Biochemist: The site on the bacterial CRISPR type III-B protein Cmr5 mixes aromatic rings with polar and charged groups, mostly on helices. How does a nanobody cover the rings while satisfying their polar neighbors?

The target sequence is: MTREQRRAKSTFERVSQHQGKEKTWRDQYGGMAHKIPVLVRQAGLAQTLAFVESRGKDPHRMLLADLAKTVELSKDALLKQSREAPLGEYLRLTREVLAVAQWYKRFAQSVLDVEAGAEE

The starting nanobody is: QVQLQESGGGSVQAGGSLRLSCVASGSISIPLSMDWYRQAPGKQRELVAGINNFGSAVYGDFVKGRFTISRDNAKNTVYLQMDSLKPEDTAVYYCAALYMDENLIIRKYWGHGTQVTVSS

In silico complex, binder last:
Amino acid sequence: MTREQRRAKSTFERVSQHQGKEKTWRDQYGGMAHKIPVLVRQAGLAQTLAFVESRGKDPHRMLLADLAKTVELSKDALLKQSREAPLGEYLRLTREVLAVAQWYKRFAQSVLDVEAGAEE
Amino acid sequence: QVQLQESGGGSVQAGGSLRLSCVASGSISIPLSMDWYRQAPGKQRELVAGINNFGSAVYGDFVKGRFTISRDNAKNTVYLQMDSLKPEDTAVYYCAALYMDENLIIRKYWGHGTQVTVSS
Repeated sequence: MTREQRRAKSTFERVSQHQGKEKTWRDQYGGMAHKIPVLVRQAGLAQTLAFVESRGKDPHRMLLADLAKTVELSKDALLKQSREAPLGEYLRLTREVLAVAQWYKRFAQSVLDVEAGAEE
Repeated sequence: QVQLQESGGGSVQAGGSLRLSCVASGSISIPLSMDWYRQAPGKQRELVAGINNFGSAVYGDFVKGRFTISRDNAKNTVYLQMDSLKPEDTAVYYCAALYMDENLIIRKYWGHGTQVTVSS
């Protein structure tokens, strides 16, 4: 199984756990999932993760935890590394989070029925 | 080309039971998930139950233990056992299946629906 297939499978497993949530919850989770890739590209990893954490609603906290687990970190470790990692490690982490976040965006649409632009 | 065929719908009195079936054909792959949705006139489509290829099931909050989803991968078939039916369960029930191909393309297919009518 390729690395990209593993990312897709792991992401699907985590997103599918939320399929039965009510619409407002799914919109907040999925709406943020649609935004993370563009936010990382425009504002960088550290600022994006801090923004998601600052929104503070339960779906946003869950998304951050799910994302961290998919890159094989705890939420606290992901946040800490985004602030403190040396540049080379930071850039590698940024690429890894971007690759995973694209799957969260795709499954937000296909699994949770959340379109881009949903109120996060 | 994937085709989904629902069966088992019909009319029943409140308190009764129905068993819906959905057979997926036209693909050699096993779907990532097979789900049941429902839509009553004038209402938004809502998830009733879903089951993924890991055997994990999710249910909409309104189900409250009354329905059970199950899957037979050998037959590419998903079942919905509906017990303790209420007039509010009256809707068209749709099967959906989510696939990912070897090129990592996500495709969602829908059946044409089966009517469930629950009378007082």

Structural biologist: All structures and binding effects here are computed, and none has been tested experimentally. Numbering is sequential along each chain, not by an antibody scheme. Initially, binder Leu32, Asn52, Phe54 and Leu98 surround target Phe12, while binder Met100, Leu104 and Ile106 meet target Trp103. Each step changes the nanobody and is compared with the reference, the best design so far.

Biochemist: What does threonine in place of Ile28 do in CDR1?

Structural biologist: Predicted affinity is about the same. Neither side chain makes lasting contact with the target, so the starting design remains the reference.

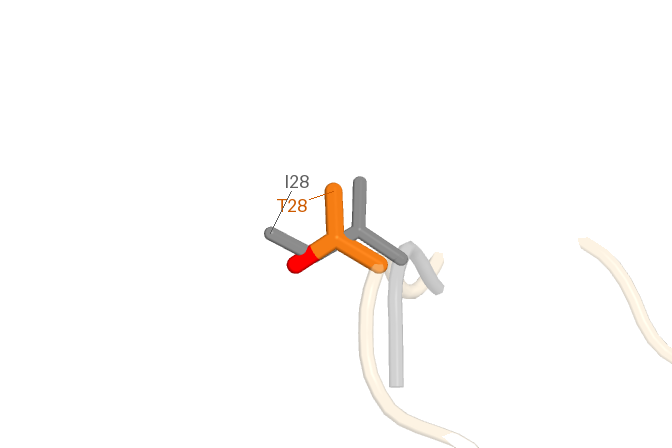
Threonine in place of Ile28, with the old side chain gray and the new orange; target residues, blue in close-ups, are too distant to appear. Here and below, any dashes link polar atoms that lie close in one sampled model; the text counts only contacts that most of the models share.

Biochemist: What about tryptophan in place of Asn53, phenylalanine in place of Tyr59, lysine in place of Leu98 and alanine in place of Met100?

Structural biologist: That is a large predicted loss. The two CDR2 residues originally just graze the target, whereas in CDR3, Leu98 rests on target Phe12 and Met100 on target Ala8 and Trp103. Adding charge and removing bulk there may spoil the packing, but the variant cannot be placed reliably.

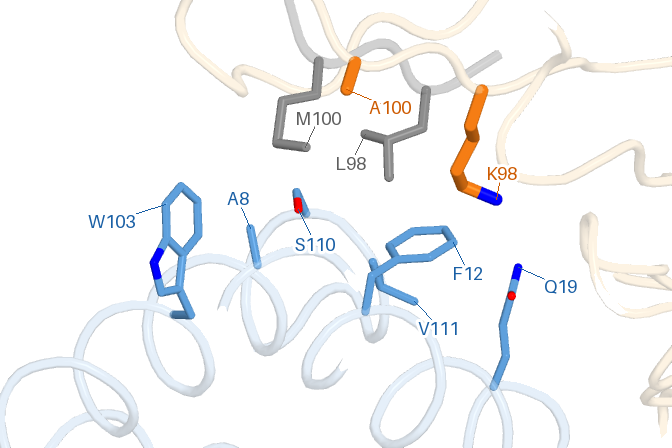
Lysine in place of Leu98 and alanine in place of Met100, with target Ala8, Phe12 and Trp103.

Biochemist: And asparagine in place of Ser33, threonine in place of Ser56, isoleucine in place of Leu98 and asparagine in place of Leu104?

Structural biologist: The calculation strongly disfavors them. In the reference, Leu104 of CDR3 lies against target Glu4, Gln5 and Trp103, a surface that polar asparagine may cover poorly. Without a dependable model of the new complex, no single change can be blamed.

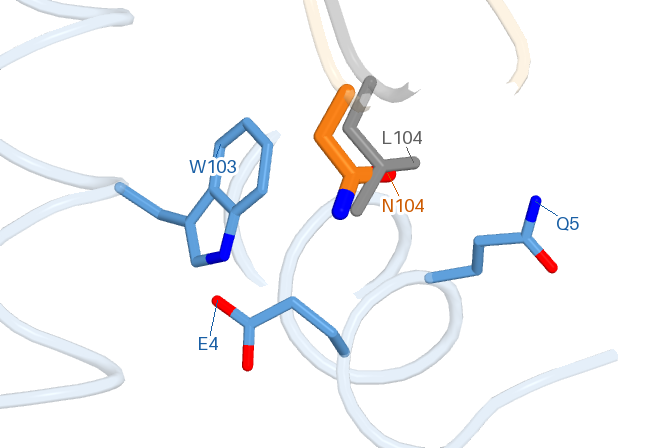
Asparagine in place of Leu104, with target Glu4, Gln5 and Trp103.

Biochemist: How does threonine in place of Asn52 fare in CDR2?

Structural biologist: It is expected to enhance affinity and becomes the reference. Asparagine touches target Phe12 and hydrogen-bonds to target Ser16; threonine keeps only the ring contact. Its methyl group may suit the aromatic surface well enough to outweigh the missing bond.

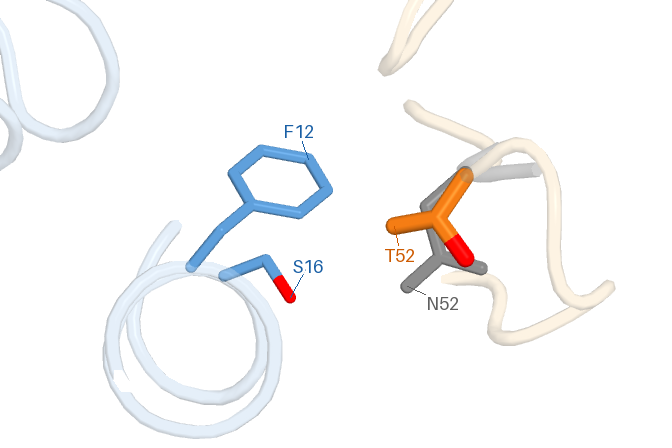
Threonine in place of Asn52, with target Phe12 and Ser16.

Biochemist: In CDR1, what of arginine in place of Leu32, glycine in place of Ser33 and glutamate in place of Asp35?

Structural biologist: Predicted affinity falls sharply. Beforehand, Leu32 leans on target Phe12, Ser33 brushes it, and Asp35 hydrogen-bonds to target Gln19. The new arrangement is uncertain, but a charge beside the ring, a looser backbone or a longer acid could each interfere.

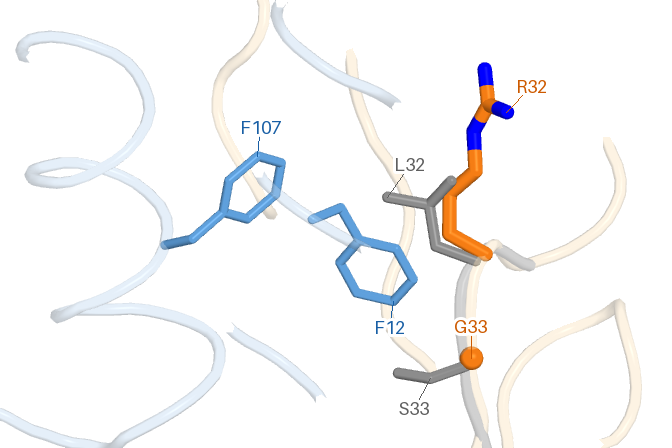
Arginine in place of Leu32 and glycine in place of Ser33, overlaid on the earlier pose with target Phe12 and Phe107.

Biochemist: Take threonine in place of Ile28, leucine in place of Ser29 and leucine in place of Met100.

Structural biologist: This step is a predicted gain, and all three changes carry forward. Binder positions 28 and 29 stay off the interface. Leu100 keeps methionine's contact with target Trp103 but gives up target Ala8, while binder Leu32 now reaches target Phe107 and binder Ile106 reaches target Arg106. Leucine at 100 may help the loops settle, though its effect is not isolated.

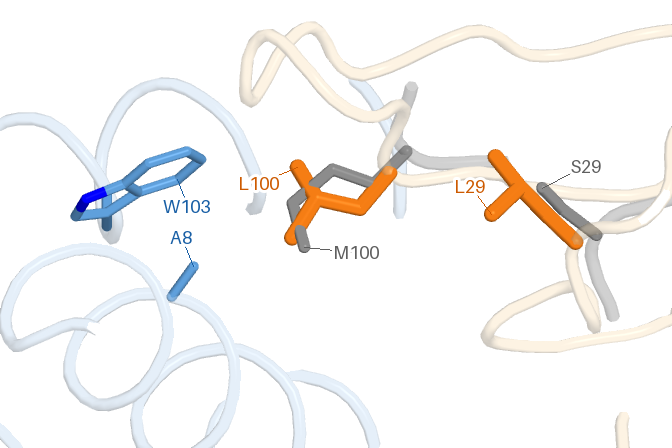
Leucine in place of both Met100 and Ser29, with target Ala8 and Trp103.

Biochemist: What happens with asparagine in place of Val58, lysine in place of Leu100 and serine in place of Lys108?

Structural biologist: They are expected to reduce affinity greatly. In the reference, Val58 touches target Gln19, Leu100 covers target Trp103, and Lys108 bonds to the target's Ser110 backbone and forms a salt bridge with its Asp113. Serine cannot supply that charge, and the other changes make nonpolar contacts polar. These are only possible causes, since no trustworthy pose emerges.

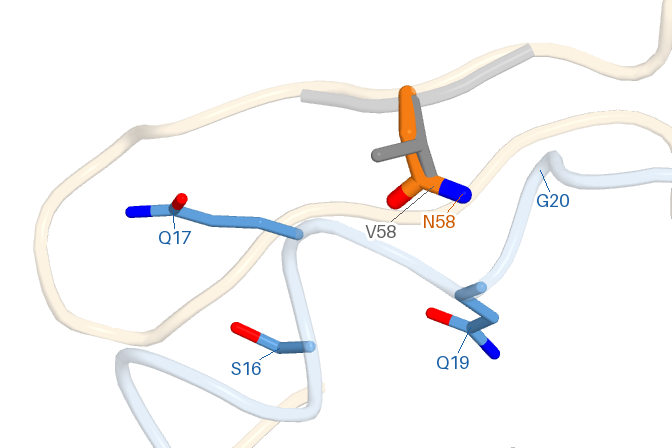
Asparagine in place of Val58, overlaid on the earlier pose with target Ser16, Gln17, Gln19 and Gly20.

Biochemist: And isoleucine in place of Leu32, arginine in place of Tyr59, valine in place of Leu104 and alanine in place of Ile106?

Structural biologist: The predicted loss is large. Binder Ile106 spans target Trp103, Arg106 and Phe107 in the reference, and binder Leu104 shares the tryptophan. Shortening both may leave that patch uncovered, although the variant's own contacts are unresolved.

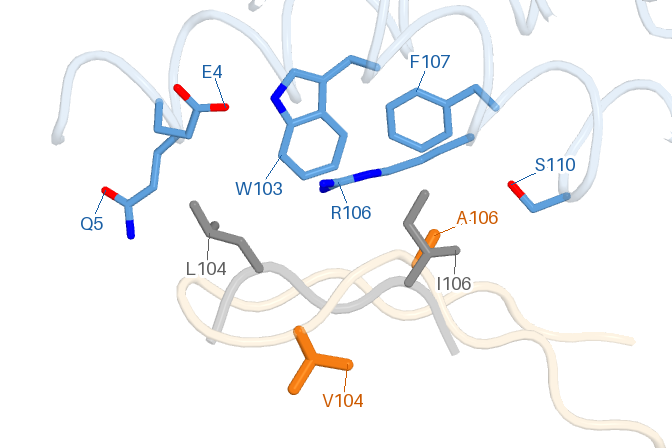
Valine in place of Leu104 and alanine in place of Ile106, overlaid on the earlier pose with target Trp103, Arg106 and Phe107.

Biochemist: How about methionine in place of Leu32, aspartate in place of Ser33, threonine in place of Ile106 and arginine in place of Lys108?

Structural biologist: This set is heavily disfavored by the calculation. Aspartate brings charge to a position bordering target Phe12, and threonine brings a hydroxyl where isoleucine covers target Trp103 and Phe107. Either could be costly to bury, but the modeled complex is too uncertain to tell.

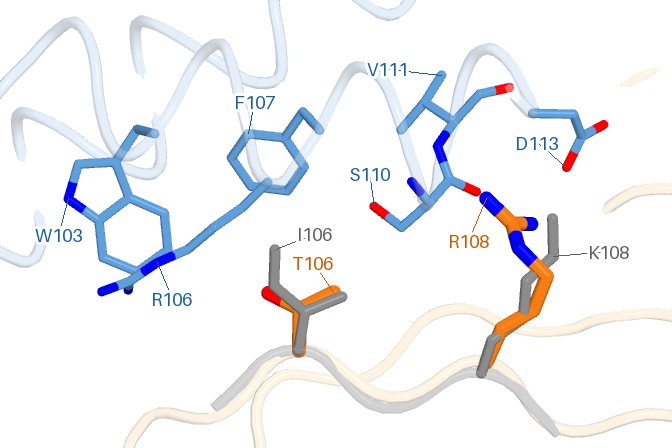
Threonine in place of Ile106 and arginine in place of Lys108, overlaid on the earlier pose with target Trp103, Phe107 and Asp113.

Biochemist: Consider isoleucine in place of Thr28, glycine in place of Ser56, phenylalanine in place of Leu98 and threonine in place of Ile106.

Structural biologist: Affinity is expected to drop steeply. Phe98 keeps leucine's contact with target Phe12 and adds target Ser110 and Val111, but Thr106 retains only target Phe107. Binder Thr52 and Phe54 also leave target Phe12, and binder Leu32 leaves target Phe107. The larger ring may displace its neighbors, or the smaller threonine may loosen the fit.

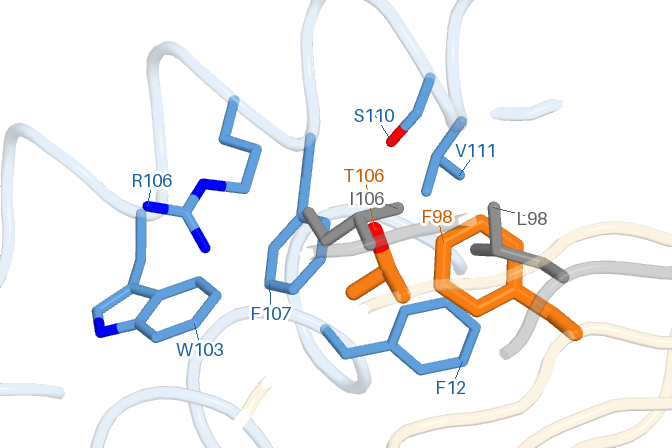
Phenylalanine in place of Leu98 and threonine in place of Ile106, with target Phe12, Trp103, Phe107, Ser110 and Val111.

Biochemist: What does aspartate in place of Glu102 do in CDR3?

Structural biologist: The calculation is essentially indifferent, so the reference stands. The charge is conserved, and neither acid engages the target consistently.

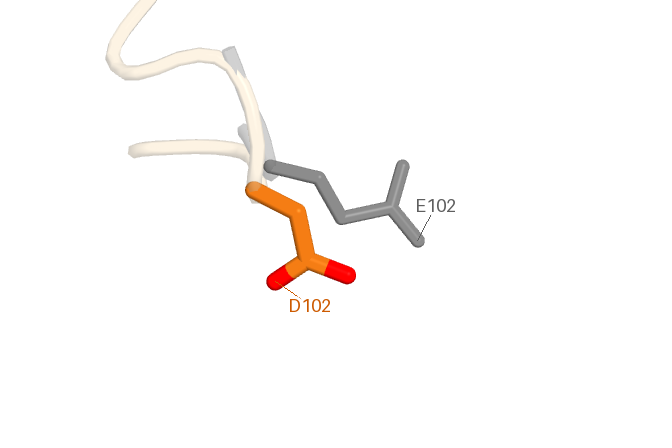
Aspartate in place of Glu102, with no target residue near enough to draw.

Biochemist: And isoleucine in place of Phe54, isoleucine in place of Leu100 and phenylalanine in place of Leu104?

Structural biologist: Together they give a predicted loss. Phe54 lies against target Phe12 and Glu13, whereas Ile54 only skims the glutamate. Ile100 and Phe104 keep their predecessors' partners, and Phe104 adds a backbone hydrogen bond to target Arg106. Losing contact at binder position 54 with nothing in return there may be the cost.

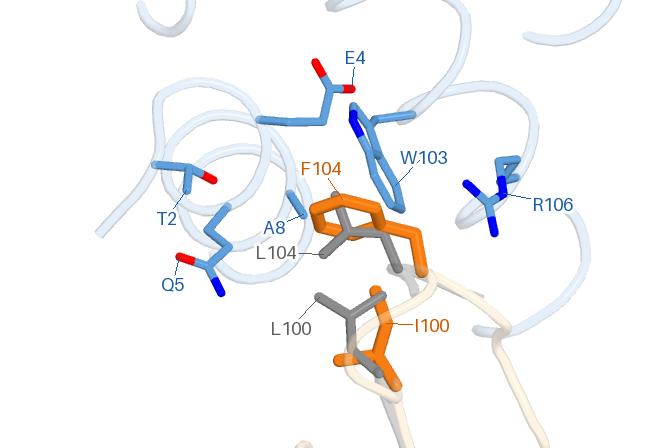
Phenylalanine in place of Leu104 and isoleucine in place of Leu100, with target Glu4, Gln5, Trp103 and Arg106.

Biochemist: What about asparagine in place of Ser33 by itself?

Structural biologist: Expected affinity hardly moves, and serine stays. Asparagine sits more fully against target Phe12 and hydrogen-bonds to target Gln19, while binder Val58 picks up target Gly20. However, framework Tyr37 of the binder loses its bond to that glutamine, so the effects may cancel.

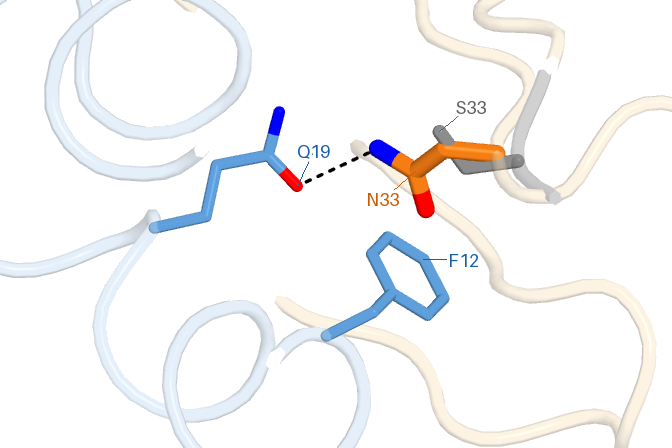
Asparagine in place of Ser33, with target Phe12 and Gln19.

Biochemist: And asparagine in place of Ser56, in CDR2?

Structural biologist: It is roughly neutral in the calculation and is not kept. Serine has no stable partner, and asparagine merely brushes target Gln17, probably too lightly to matter.

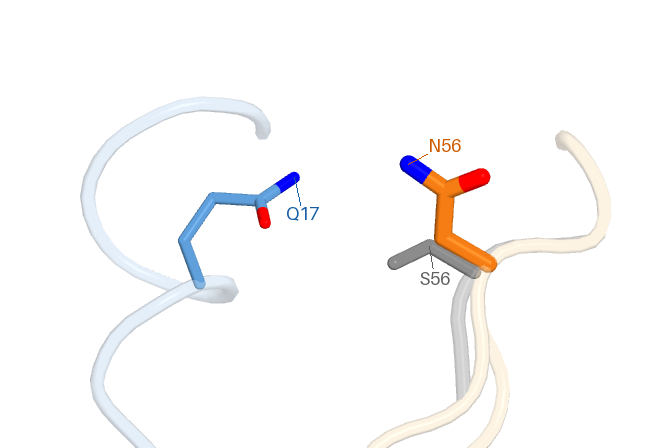
Asparagine in place of Ser56, with target Gln17.

Biochemist: What comes of threonine in place of Ile30, lysine in place of Phe54, lysine in place of Ser56 and serine in place of Arg107?

Structural biologist: The combination is favored by the calculation and becomes the reference. Lys54 gives up phenylalanine's contact with target Phe12, but lies along target Glu13 and forms a salt bridge with it. Lys56 just reaches target Gln17, and binder positions 30 and 107 have no steady partners before or after. The charge pair is a plausible explanation, though the four changes share the credit.

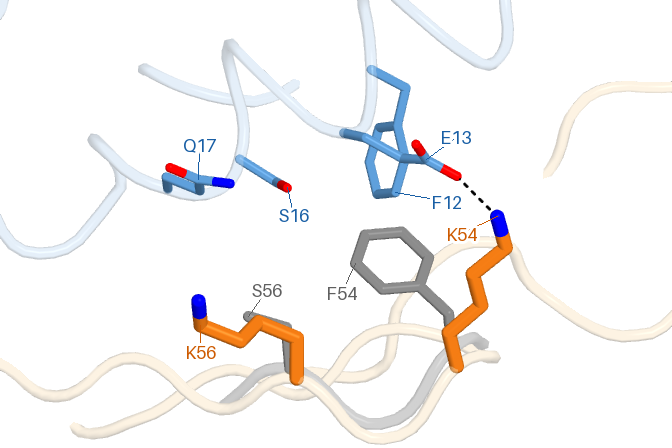
Lysine in place of both Phe54 and Ser56, with target Phe12, Glu13 and Gln17.

Biochemist: How does tryptophan in place of Ser33 fare?

Structural biologist: It brings a large predicted loss. In this reference serine already rests against target Phe12; tryptophan keeps that contact, adds target Ser16 and Gln19, and hydrogen-bonds to the glutamine. Those contacts do not explain the result, though so bulky a ring may strain the fit.

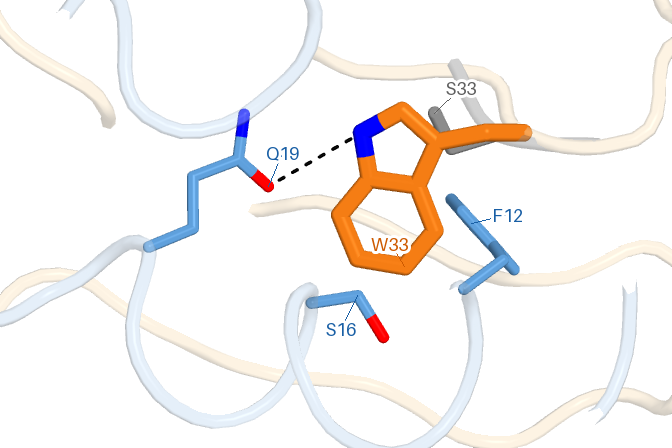
Tryptophan in place of Ser33, with target Phe12, Ser16 and Gln19.

Biochemist: What about leucine in place of Lys56, aspartate in place of Glu102, serine in place of Ile106 and arginine in place of Lys108?

Structural biologist: They are expected to reduce affinity substantially. Leu56 meets target Gln17 more fully, Asp102 loses a faint touch on target Gln5, and Arg108 preserves lysine's bonds. Ser106, however, loses isoleucine's whole footprint on target Trp103, Arg106 and Phe107, making it the likeliest cause.

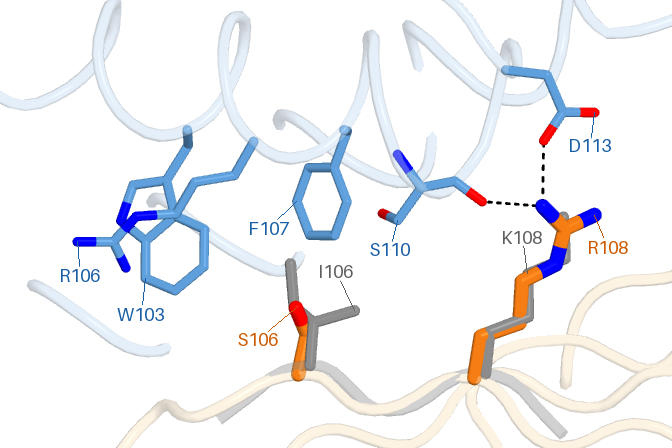
Arginine in place of Lys108 and serine in place of Ile106, with target Trp103, Arg106, Phe107, Ser110 and Asp113.

Biochemist: Which design comes out best overall?

Structural biologist: The one carrying Thr28, Leu29, Thr30, Thr52, Lys54, Lys56, Leu100 and Ser107. It shows a large predicted gain over the start, with a confidently modeled interface.

Its sequence is: QVQLQESGGGSVQAGGSLRLSCVASGSTLTPLSMDWYRQAPGKQRELVAGITNKGKAVYGDFVKGRFTISRDNAKNTVYLQMDSLKPEDTAVYYCAALYLDENLIISKYWGHGTQVTVSS

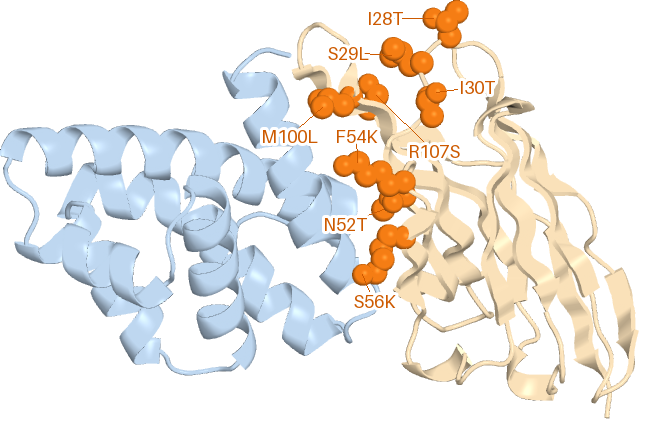
The whole final complex, with the target pale blue, the binder pale orange and side chains that differ from the start as orange spheres.

Biochemist: So what does this target want from a binder?

Structural biologist: The predictions favor aliphatic cover for its aromatic rings: binder Leu32 and Leu98, joined by Thr52, around target Phe12, and binder Leu100, Leu104 and Ile106 over target Trp103, with the isoleucine extending to target Phe107. Threonine at 52 is the only predicted gain traced to a single change.

Around that core, the favored design supplies polar partners: binder Lys54 for target Glu13, binder Lys108 for target Asp113 and the Ser110 backbone, and binder Asp35 and Tyr37 for target Gln19.

The predictions argue against tryptophan at binder position 33, where serine or asparagine is tolerated. They also disfavor designs with a small or polar residue at 106 or a positive charge at 32, 98 or 100, although that evidence comes only from combined changes. Extra contacts alone do not ensure a predicted gain, so the safer course is to preserve the packing on both aromatic patches and match the charges beside them.